# A minibinder for dynein light chain roadblock from Scleractinia

Target sequence: MAERATGEVKDVLKRIEDHENVVGVIIVDKDGQAIHSTLDAMETSYYIQHCSTLTAIARSTIRETDPTDDIQFFRIRTKKFEIMLAPERDYLLIVLQNIKTAGKFP

Starting binder: SISRFFARLFERALRGGLEEAREALEEARRYIESTGSPELRSAADRIVRRAEGSDDKLEVDILLALFYIVAIADERRRRQ

This is the structural model for those sequences.
């Protein structure tokens, strides 16, 4: 995949990256490859592997409950940060944001 | 083109607040109603509904980015 993201897509993603306390943005394609990542190669691979697995399990759980339903968006809060997962079609967008303690989120 | 329209729209939305981002998504959905494939229109409806249920500006901006990525992919598939 030589030309993953166009310049326009990268500009849009940069605005997400500039959000307060966002520390990582990763886009995964249908082949499990990073189209875009703000993290180093090791961290990128780590989060793709685990977040893809989490998404698959969540999807299976929802479909077992109602086979006509599907996961659209979910958030996982840890001690350190919040992981936001947005699957759509063959893409998965992963955003990592530190836990805020000051003020309300805009 | 879809990509230029969305780039301008997305840039405006990210400068604004939560309501501006929601309006941008609805405007994008209306734009592809006449130009997008059935698959893109279905994805757009799902994304707009998800954004309507969110009070988190970052979540909505993520949905805007997702919309853009799906729209670009749809345009490229239709050109093949």
């Amino acid at each position: 995949m030589a030309e993953r993201a166009t310049g326009e897509v990268k500009d849009v993603l940069k605005r997400i990256e500039d959000h307060e306390n966002v520390v990582g943005v990763i886009i995964v394609d249908k082949d499990g490859q990073a189209i875009h990542s703000t993290l180093d190669a090791m961290e990128t691979s780590y989060y793709i592997q685990h977040c893809s697995t989490l998404t698959a399990i969540a999807r299976s759980t929802i479909r077992e409950t109602d086979p006509t339903d599907d996961i659209q968006f979910f958030r996982i809060r840890t001690k350190k940060f919040e992981i936001m997962l947005a699957p759509e079609r063959d893409y998965l967008l992963i955003v990592l944001q530190n836990i805020k303690t000051a003020g309300k989120f805009p | 083109s879809i990509s230029r329209f969305f780039a301008r729209l997305f840039e405006r939305a990210l400068r604004g607040g939560l309501e501006e981002a929601r309006e941008a998504l609805e405007e994008a959905r209306r734009y592809i109603e006449s130009t997008g494939s059935p698959e893109l229109r279905s994805a757009a409806d799902r994304i707009v509904r998800r954004a309507e249920g969110s009070d988190d500006k970052l979540e909505v901006d993520i949905l805007l980015a997702l919309f853009y990525i799906v729209a670009i992919a749809d345009e490229r598939r239709r050109r093949q």

Every structure and binding outcome here is a computed prediction, and none has been checked by experiment.

## Binder helices 3 and 4 and the target's strands

Trial 1 made two mutations in the binder's helix 4, Y68S/V70D. Y68 lay against the target's E8, V9 and V12 and hydrogen-bonded to E8, while V70 met the target's E88 and R89. Predicted binding was worse than that of the baseline, the best design so far. No reliable complex emerged. Serine probably left a gap, and aspartate may have been repelled by E88.

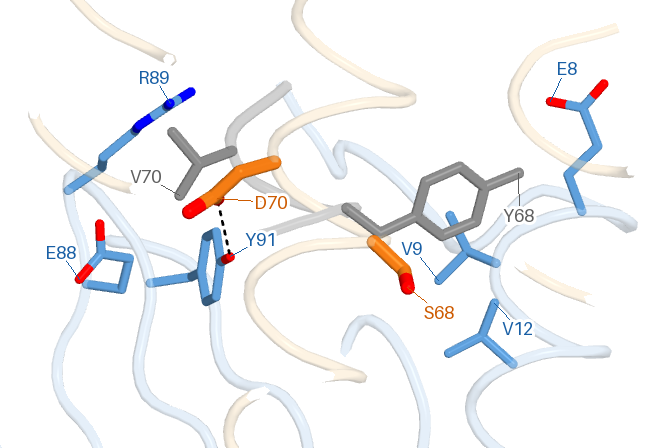
Y68S/V70D near target E8, V9, V12, E88 and R89, with old side chains gray, new ones orange and target residues blue. Only one of the repeated predictions is pictured each time, with dashes for its possible hydrogen bonds; the discussion ignores those that don't recur across predictions.

Trial 2 tested L40I/A43Q in helix 3. L40 only grazed the target's R89, and A43 its E88 and R89. Modelled binding moved sharply downward, and the binder could not be placed with confidence. Such light contacts hardly explain that, though glutamine may have needed more room than alanine left.

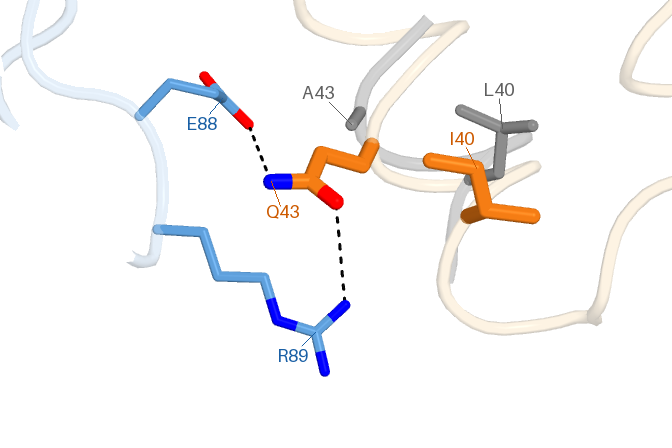
L40I/A43Q beside target E88 and R89.

Trial 3 returned to helix 4 with L66V/I69R. L66 rested on the target's A86 and E88, and I69 on its I27 and Y91. The prediction was a large decrease in binding, with no dependable arrangement of the two chains. Valine shortens one hydrophobic contact, and arginine would bring a charge into another, so either could have been responsible.

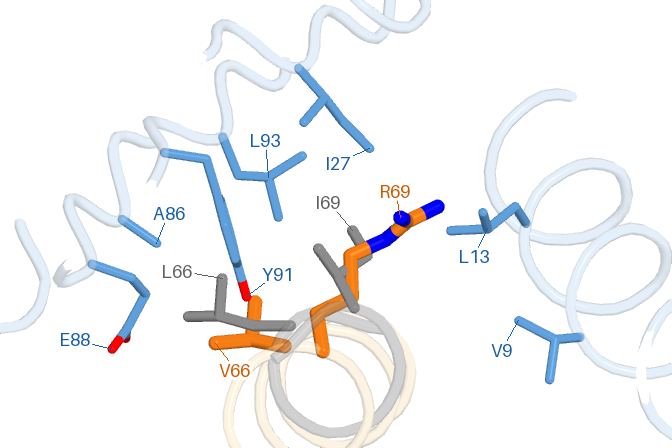
L66V/I69R with target I27, A86, E88, Y91 and L93.

Trial 4 combined D56Q/L66Y. The binder's loop residue D56 formed a salt bridge with the target's R75, and L66 sat against the target's A86 and E88. The mutant was expected to bind much more weakly, and its position was uncertain. Glutamine gave up the charge pairing, and tyrosine may have been too bulky for the leucine's space.

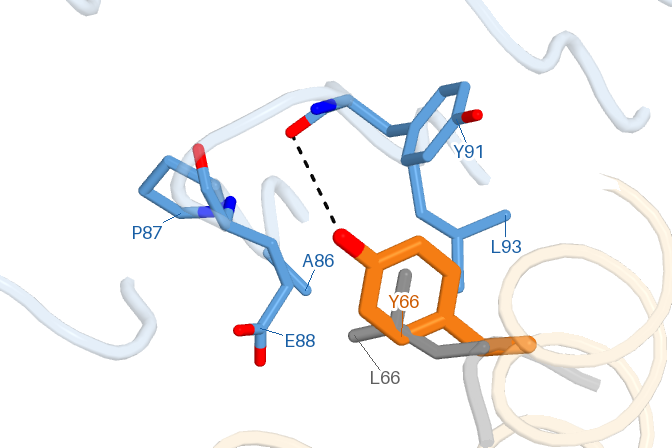
L66Y with target A86, P87, E88, Y91 and L93.

Trial 5 was the single mutation L58Q, near the start of helix 4, where leucine nestled among the target's H19, V22, M84 and Q97. It weakened predicted binding and left no trustworthy model of the complex. A polar amide was probably a poor replacement for leucine in this partly greasy pocket.

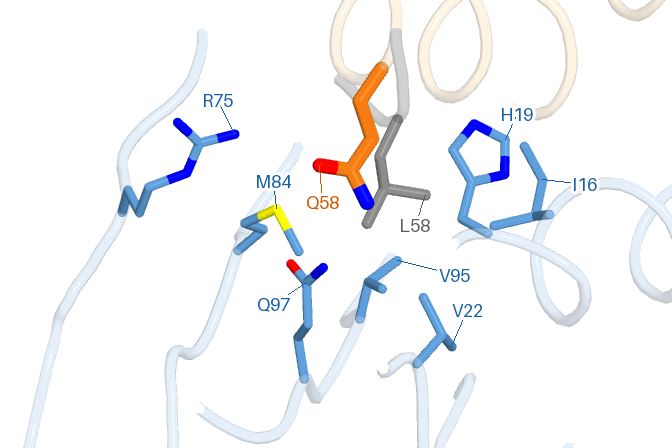
L58Q among target H19, V22, M84 and Q97.

Trial 6 tried L40D/R50M in helix 3. L40 brushed the target's R89. R50 leaned on the target's Q72, hydrogen-bonded to the backbone of Q72 and P87, and made a salt bridge with E88. Computed binding was worse than the baseline's, which remained the starting design. With no credible bound structure, the effects of the two mutations could not be told apart.

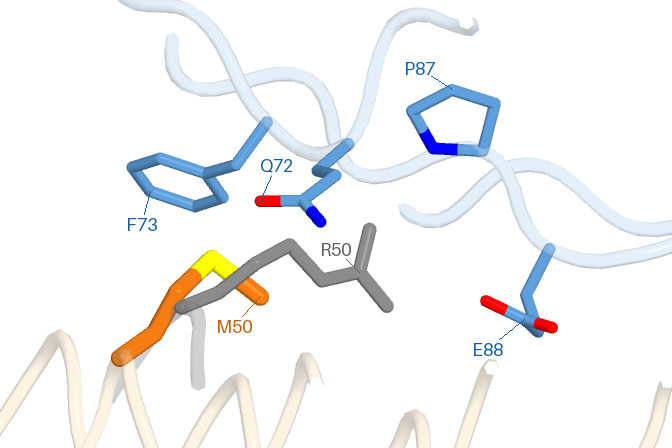
R50M near target Q72, F73, P87 and E88.

## The polar rim and the hydrophobic center

Trial 7 paired E11L in helix 1 with R50A. The binder's E11 lay against the target's R15 in a salt bridge, and R50 held its network with the target's Q72, P87 and E88. Modelled binding moved upward, and this design became the baseline. L11 had no lasting target contact, A50 still touched Q72, and the binder's I69 gained the target's L93. Exposed salt bridges often contribute little because water competes for them, and shedding these may have let helix 4 settle better.

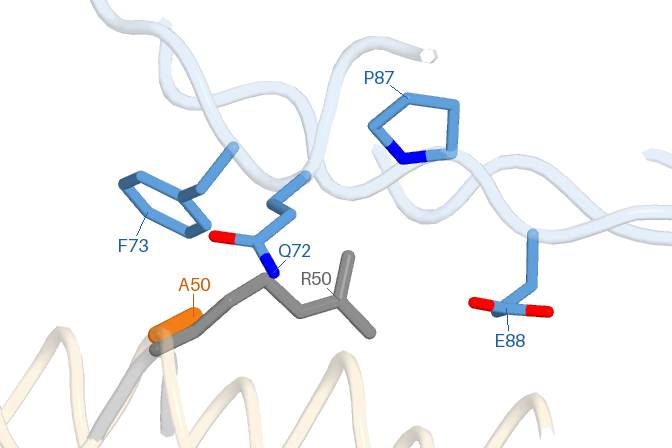
R50A near target Q72, F73, P87 and E88.

Trial 8 applied L58Q to the new baseline, again replacing the leucine that met the target's H19, V22, M84 and Q97. The predicted change in binding was a decrease. Q58 kept H19 and M84 and hydrogen-bonded to Q97, but lost V22, while the binder's L66 and I69 both lost the target's L93. One hydrogen bond apparently could not pay for looser hydrophobic packing.

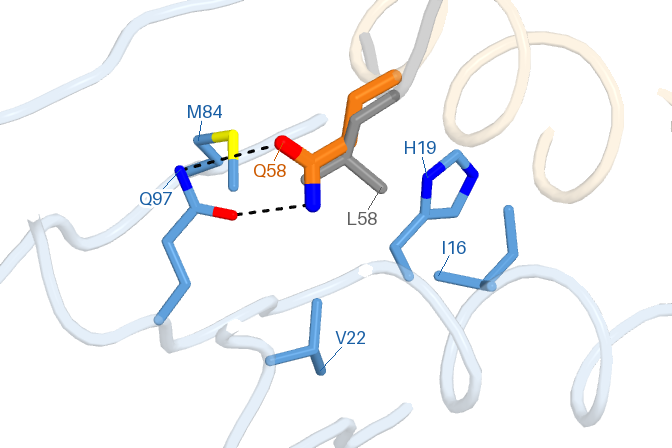
L58Q with target I16, H19, V22, M84 and Q97.

Trial 9 introduced I47N/E75W. I47, in helix 3, only skimmed the target's E88, and E75, in helix 4, had no regular partner on the target. This binder was predicted to bind far more weakly and had no well-defined placement. The old contacts offered no explanation, although losing a hydrophobic isoleucine might have disturbed the binder's own fold.

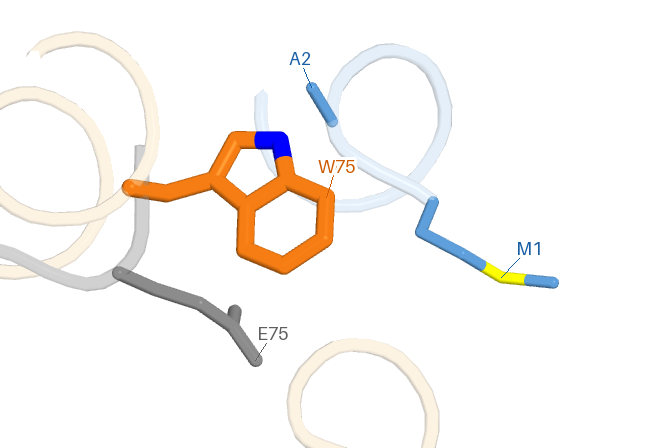
E75W near target M1 and A2.

Trial 10 tested A43V/I62L. In this baseline the binder's A43 sat against the target's E88, and I62 was surrounded by the target's I16, F73, M84, L93 and V95. The pair greatly weakened computed binding, leaving no convincing complex. Both changes kept nonpolar chemistry, so shape was the likely problem: valine is wider than alanine, and leucine branches differently from isoleucine.

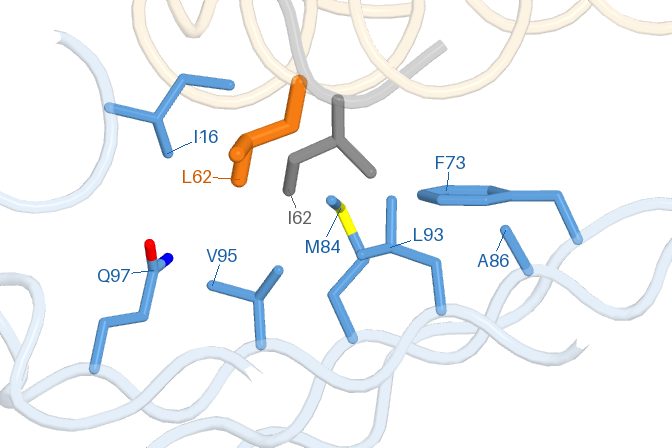
I62L among target I16, F73, M84, L93 and V95.

Trial 11 made A7L/A50R. The binder's A7, in helix 1, touched the target's E8, and A50 touched its Q72. Predicted binding was worse than the baseline's. L7 still met E8, and R50 recovered its hydrogen bonds and salt bridge, but I69 lost the target's L93. This mirrored trial 7 and suggested that arginine at 50 came at a cost to helix 4, although the mutation was never tested alone.

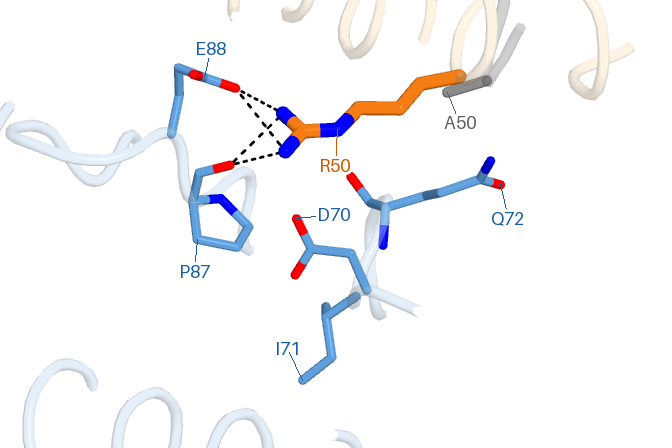
A50R with target D70, I71, Q72, P87 and E88.

Trial 12 changed one helix 4 residue, L64I, where leucine made no consistent contact with the target. Modelled binding moved upward, and the mutation was carried forward. Isoleucine made no such contact either, so the interface did not explain the gain. A change in packing within the binder was one possibility.

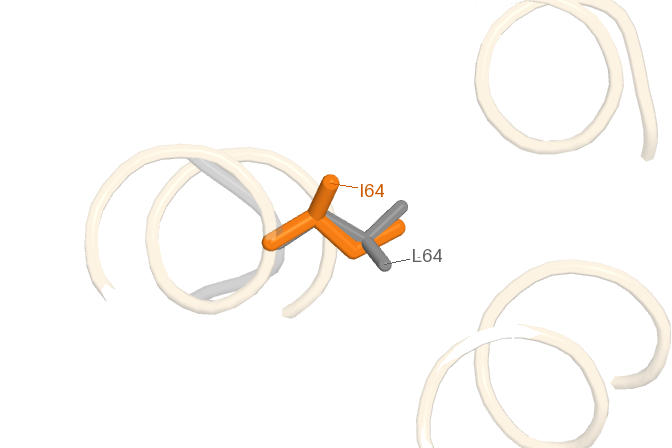
L64I, with no target residue close enough to be drawn.

Trial 13 stayed in helix 4 with D61E/L66F. D61 hydrogen-bonded to the target's H19, and L66 lay on its A86, E88 and L93. The computed result was a large decrease in binding, without a reliable bound arrangement. The longer glutamate may have overshot H19. Valine, tyrosine and phenylalanine at 66 had now all appeared in much poorer designs, hinting at a site sized for leucine, though each came with a second mutation.

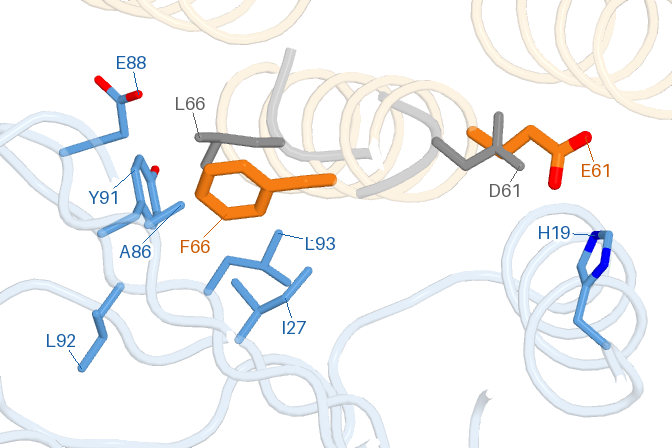
D61E/L66F with target H19, A86, E88, Y91 and L93.

## The target's helical face and its neighboring pocket

Trial 14 tried L11D/R46L. By now the binder's L11 rested on the target's D11 and V12, while R46, in helix 3, made a salt bridge with the target's E88. The mutant was expected to bind more weakly. The new aspartate only brushed the target's R15, L46 grazed its Q72, and I69 gained its V9. Losing a nonpolar contact and a salt bridge together probably outweighed that addition.

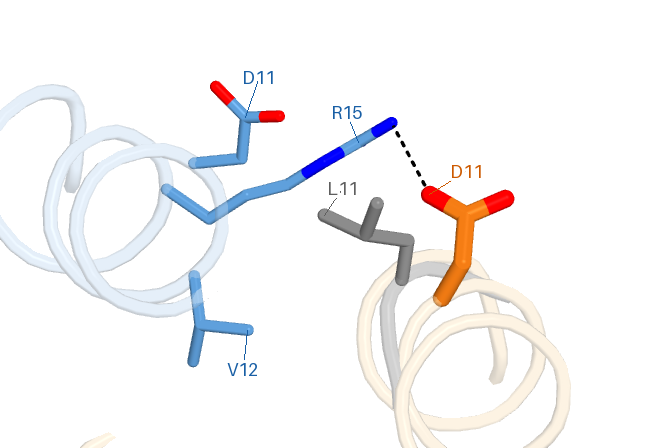
L11D near target D11, V12 and R15.

Trial 15 combined L14M/R76S. L14, in helix 1, lay against the target's V12 and R15, and R76, in helix 4, just reached the target's A5. The pair strengthened predicted binding and entered the baseline. M14 kept both contacts and added the target's I16, while S76 had no steady partner. Flexible methionine may have followed the target's helix more closely, but the serine could also have contributed.

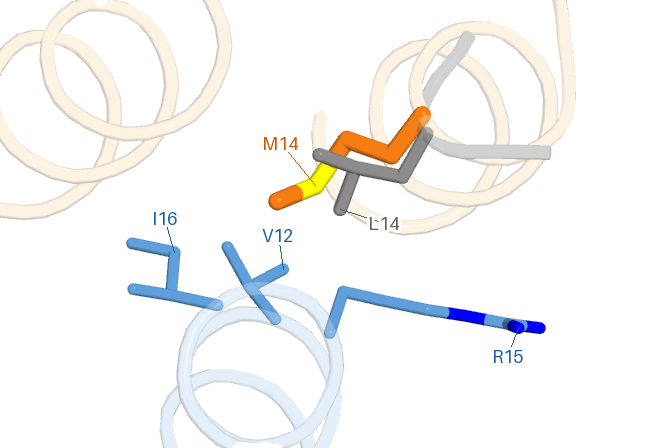
L14M against target V12, R15 and I16.

Trial 16 tested A7L/I72V. A7 touched the target's E8, and I72, in helix 4, lightly met the target's V9. Computed binding was better than the baseline's, and both mutations were kept. Each new residue retained the old partner, while I69 gained the target's V9 and V70 lost its E88. Helix 4 may have shifted toward the target's helix. A7L had also been in the weaker design of trial 11, so its effect could not be judged apart from its companions.

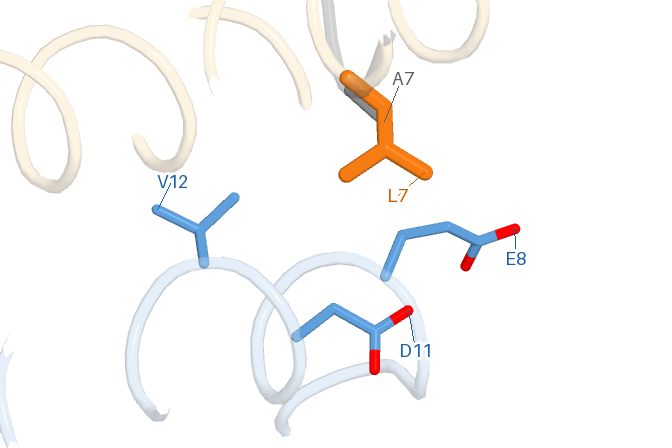
A7L beside target E8, D11 and V12.

Trial 17 made A13G/L58Q. A13, in helix 1, had no persistent target contact, and L58 sat among the target's H19, V22 and M84. Modelled binding moved steeply downward. G13 stayed clear of the target, and Q58 kept H19 and M84, hydrogen-bonding to H19 but losing V22. The binder's L63 and I69 lost the target's F73 and L93, respectively. Its S3 gained a hydrogen bond to the target's E8, but its R46 came near the like-charged R89 of the target. Glutamine again seemed to loosen the center, and glycine may also have destabilized helix 1.

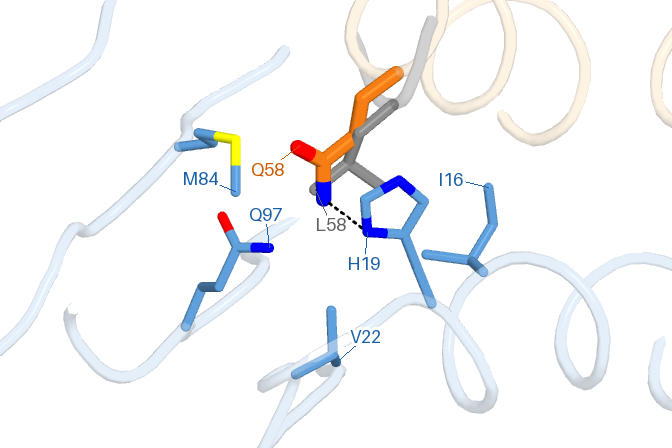
L58Q with target I16, H19, V22, M84 and Q97.

## The whole interface

The best design came from trial 16 and carried A7L/E11L/L14M/R50A/L64I/I72V/R76S. It was predicted to bind far better than the starting binder, with a confidently modelled interface.

Final binder: SISRFFLRLFLRAMRGGLEEAREALEEARRYIESTGSPELRSAADRIVRAAEGSDDKLEVDILIALFYIVAVADESRRRQ

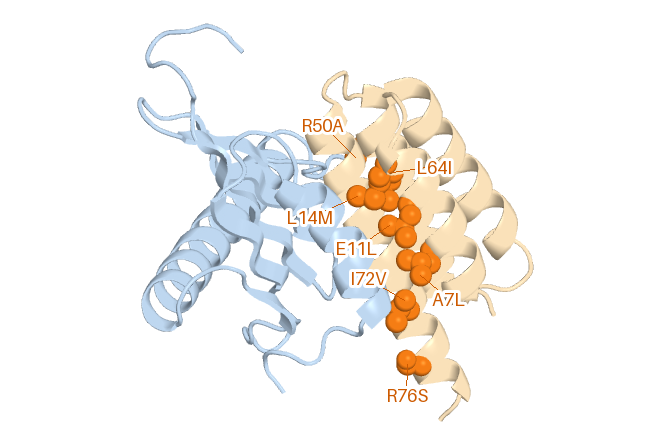
The final complex, with the target pale blue, the binder pale orange and side chains that differ from the start as orange spheres.

So what did this target want? The predictions favored a closely fitted hydrophobic face on the binder's helix 4. The clearest case was L58, against the target's H19, V22 and M84, where glutamine alone twice lowered predicted binding. The other central residues changed only in pairs, but the results favored keeping them: I62 among the target's I16, F73, M84, L93 and V95, L66 on its A86, E88 and L93, aromatic Y68 on its E8, V9 and V12, and I69 on its V9, I27, Y91 and L93.

Around that center, the favored designs put nonpolar L7, L11 and M14 against the target's helix and small alanines at binder positions 43 and 50. They retained the salt bridges from D56 and E59 to the target's R75 and from R46 to its E88, along with the hydrogen bond from D61 to its H19.

The predictions argued against polar or charged residues in the hydrophobic center, aromatic rings at 66, larger side chains at 43, and even modest reshaping at 62. Extra polar contacts, as with R50 or Q58, were not favored when they came with looser packing of helix 4 against the target's L93.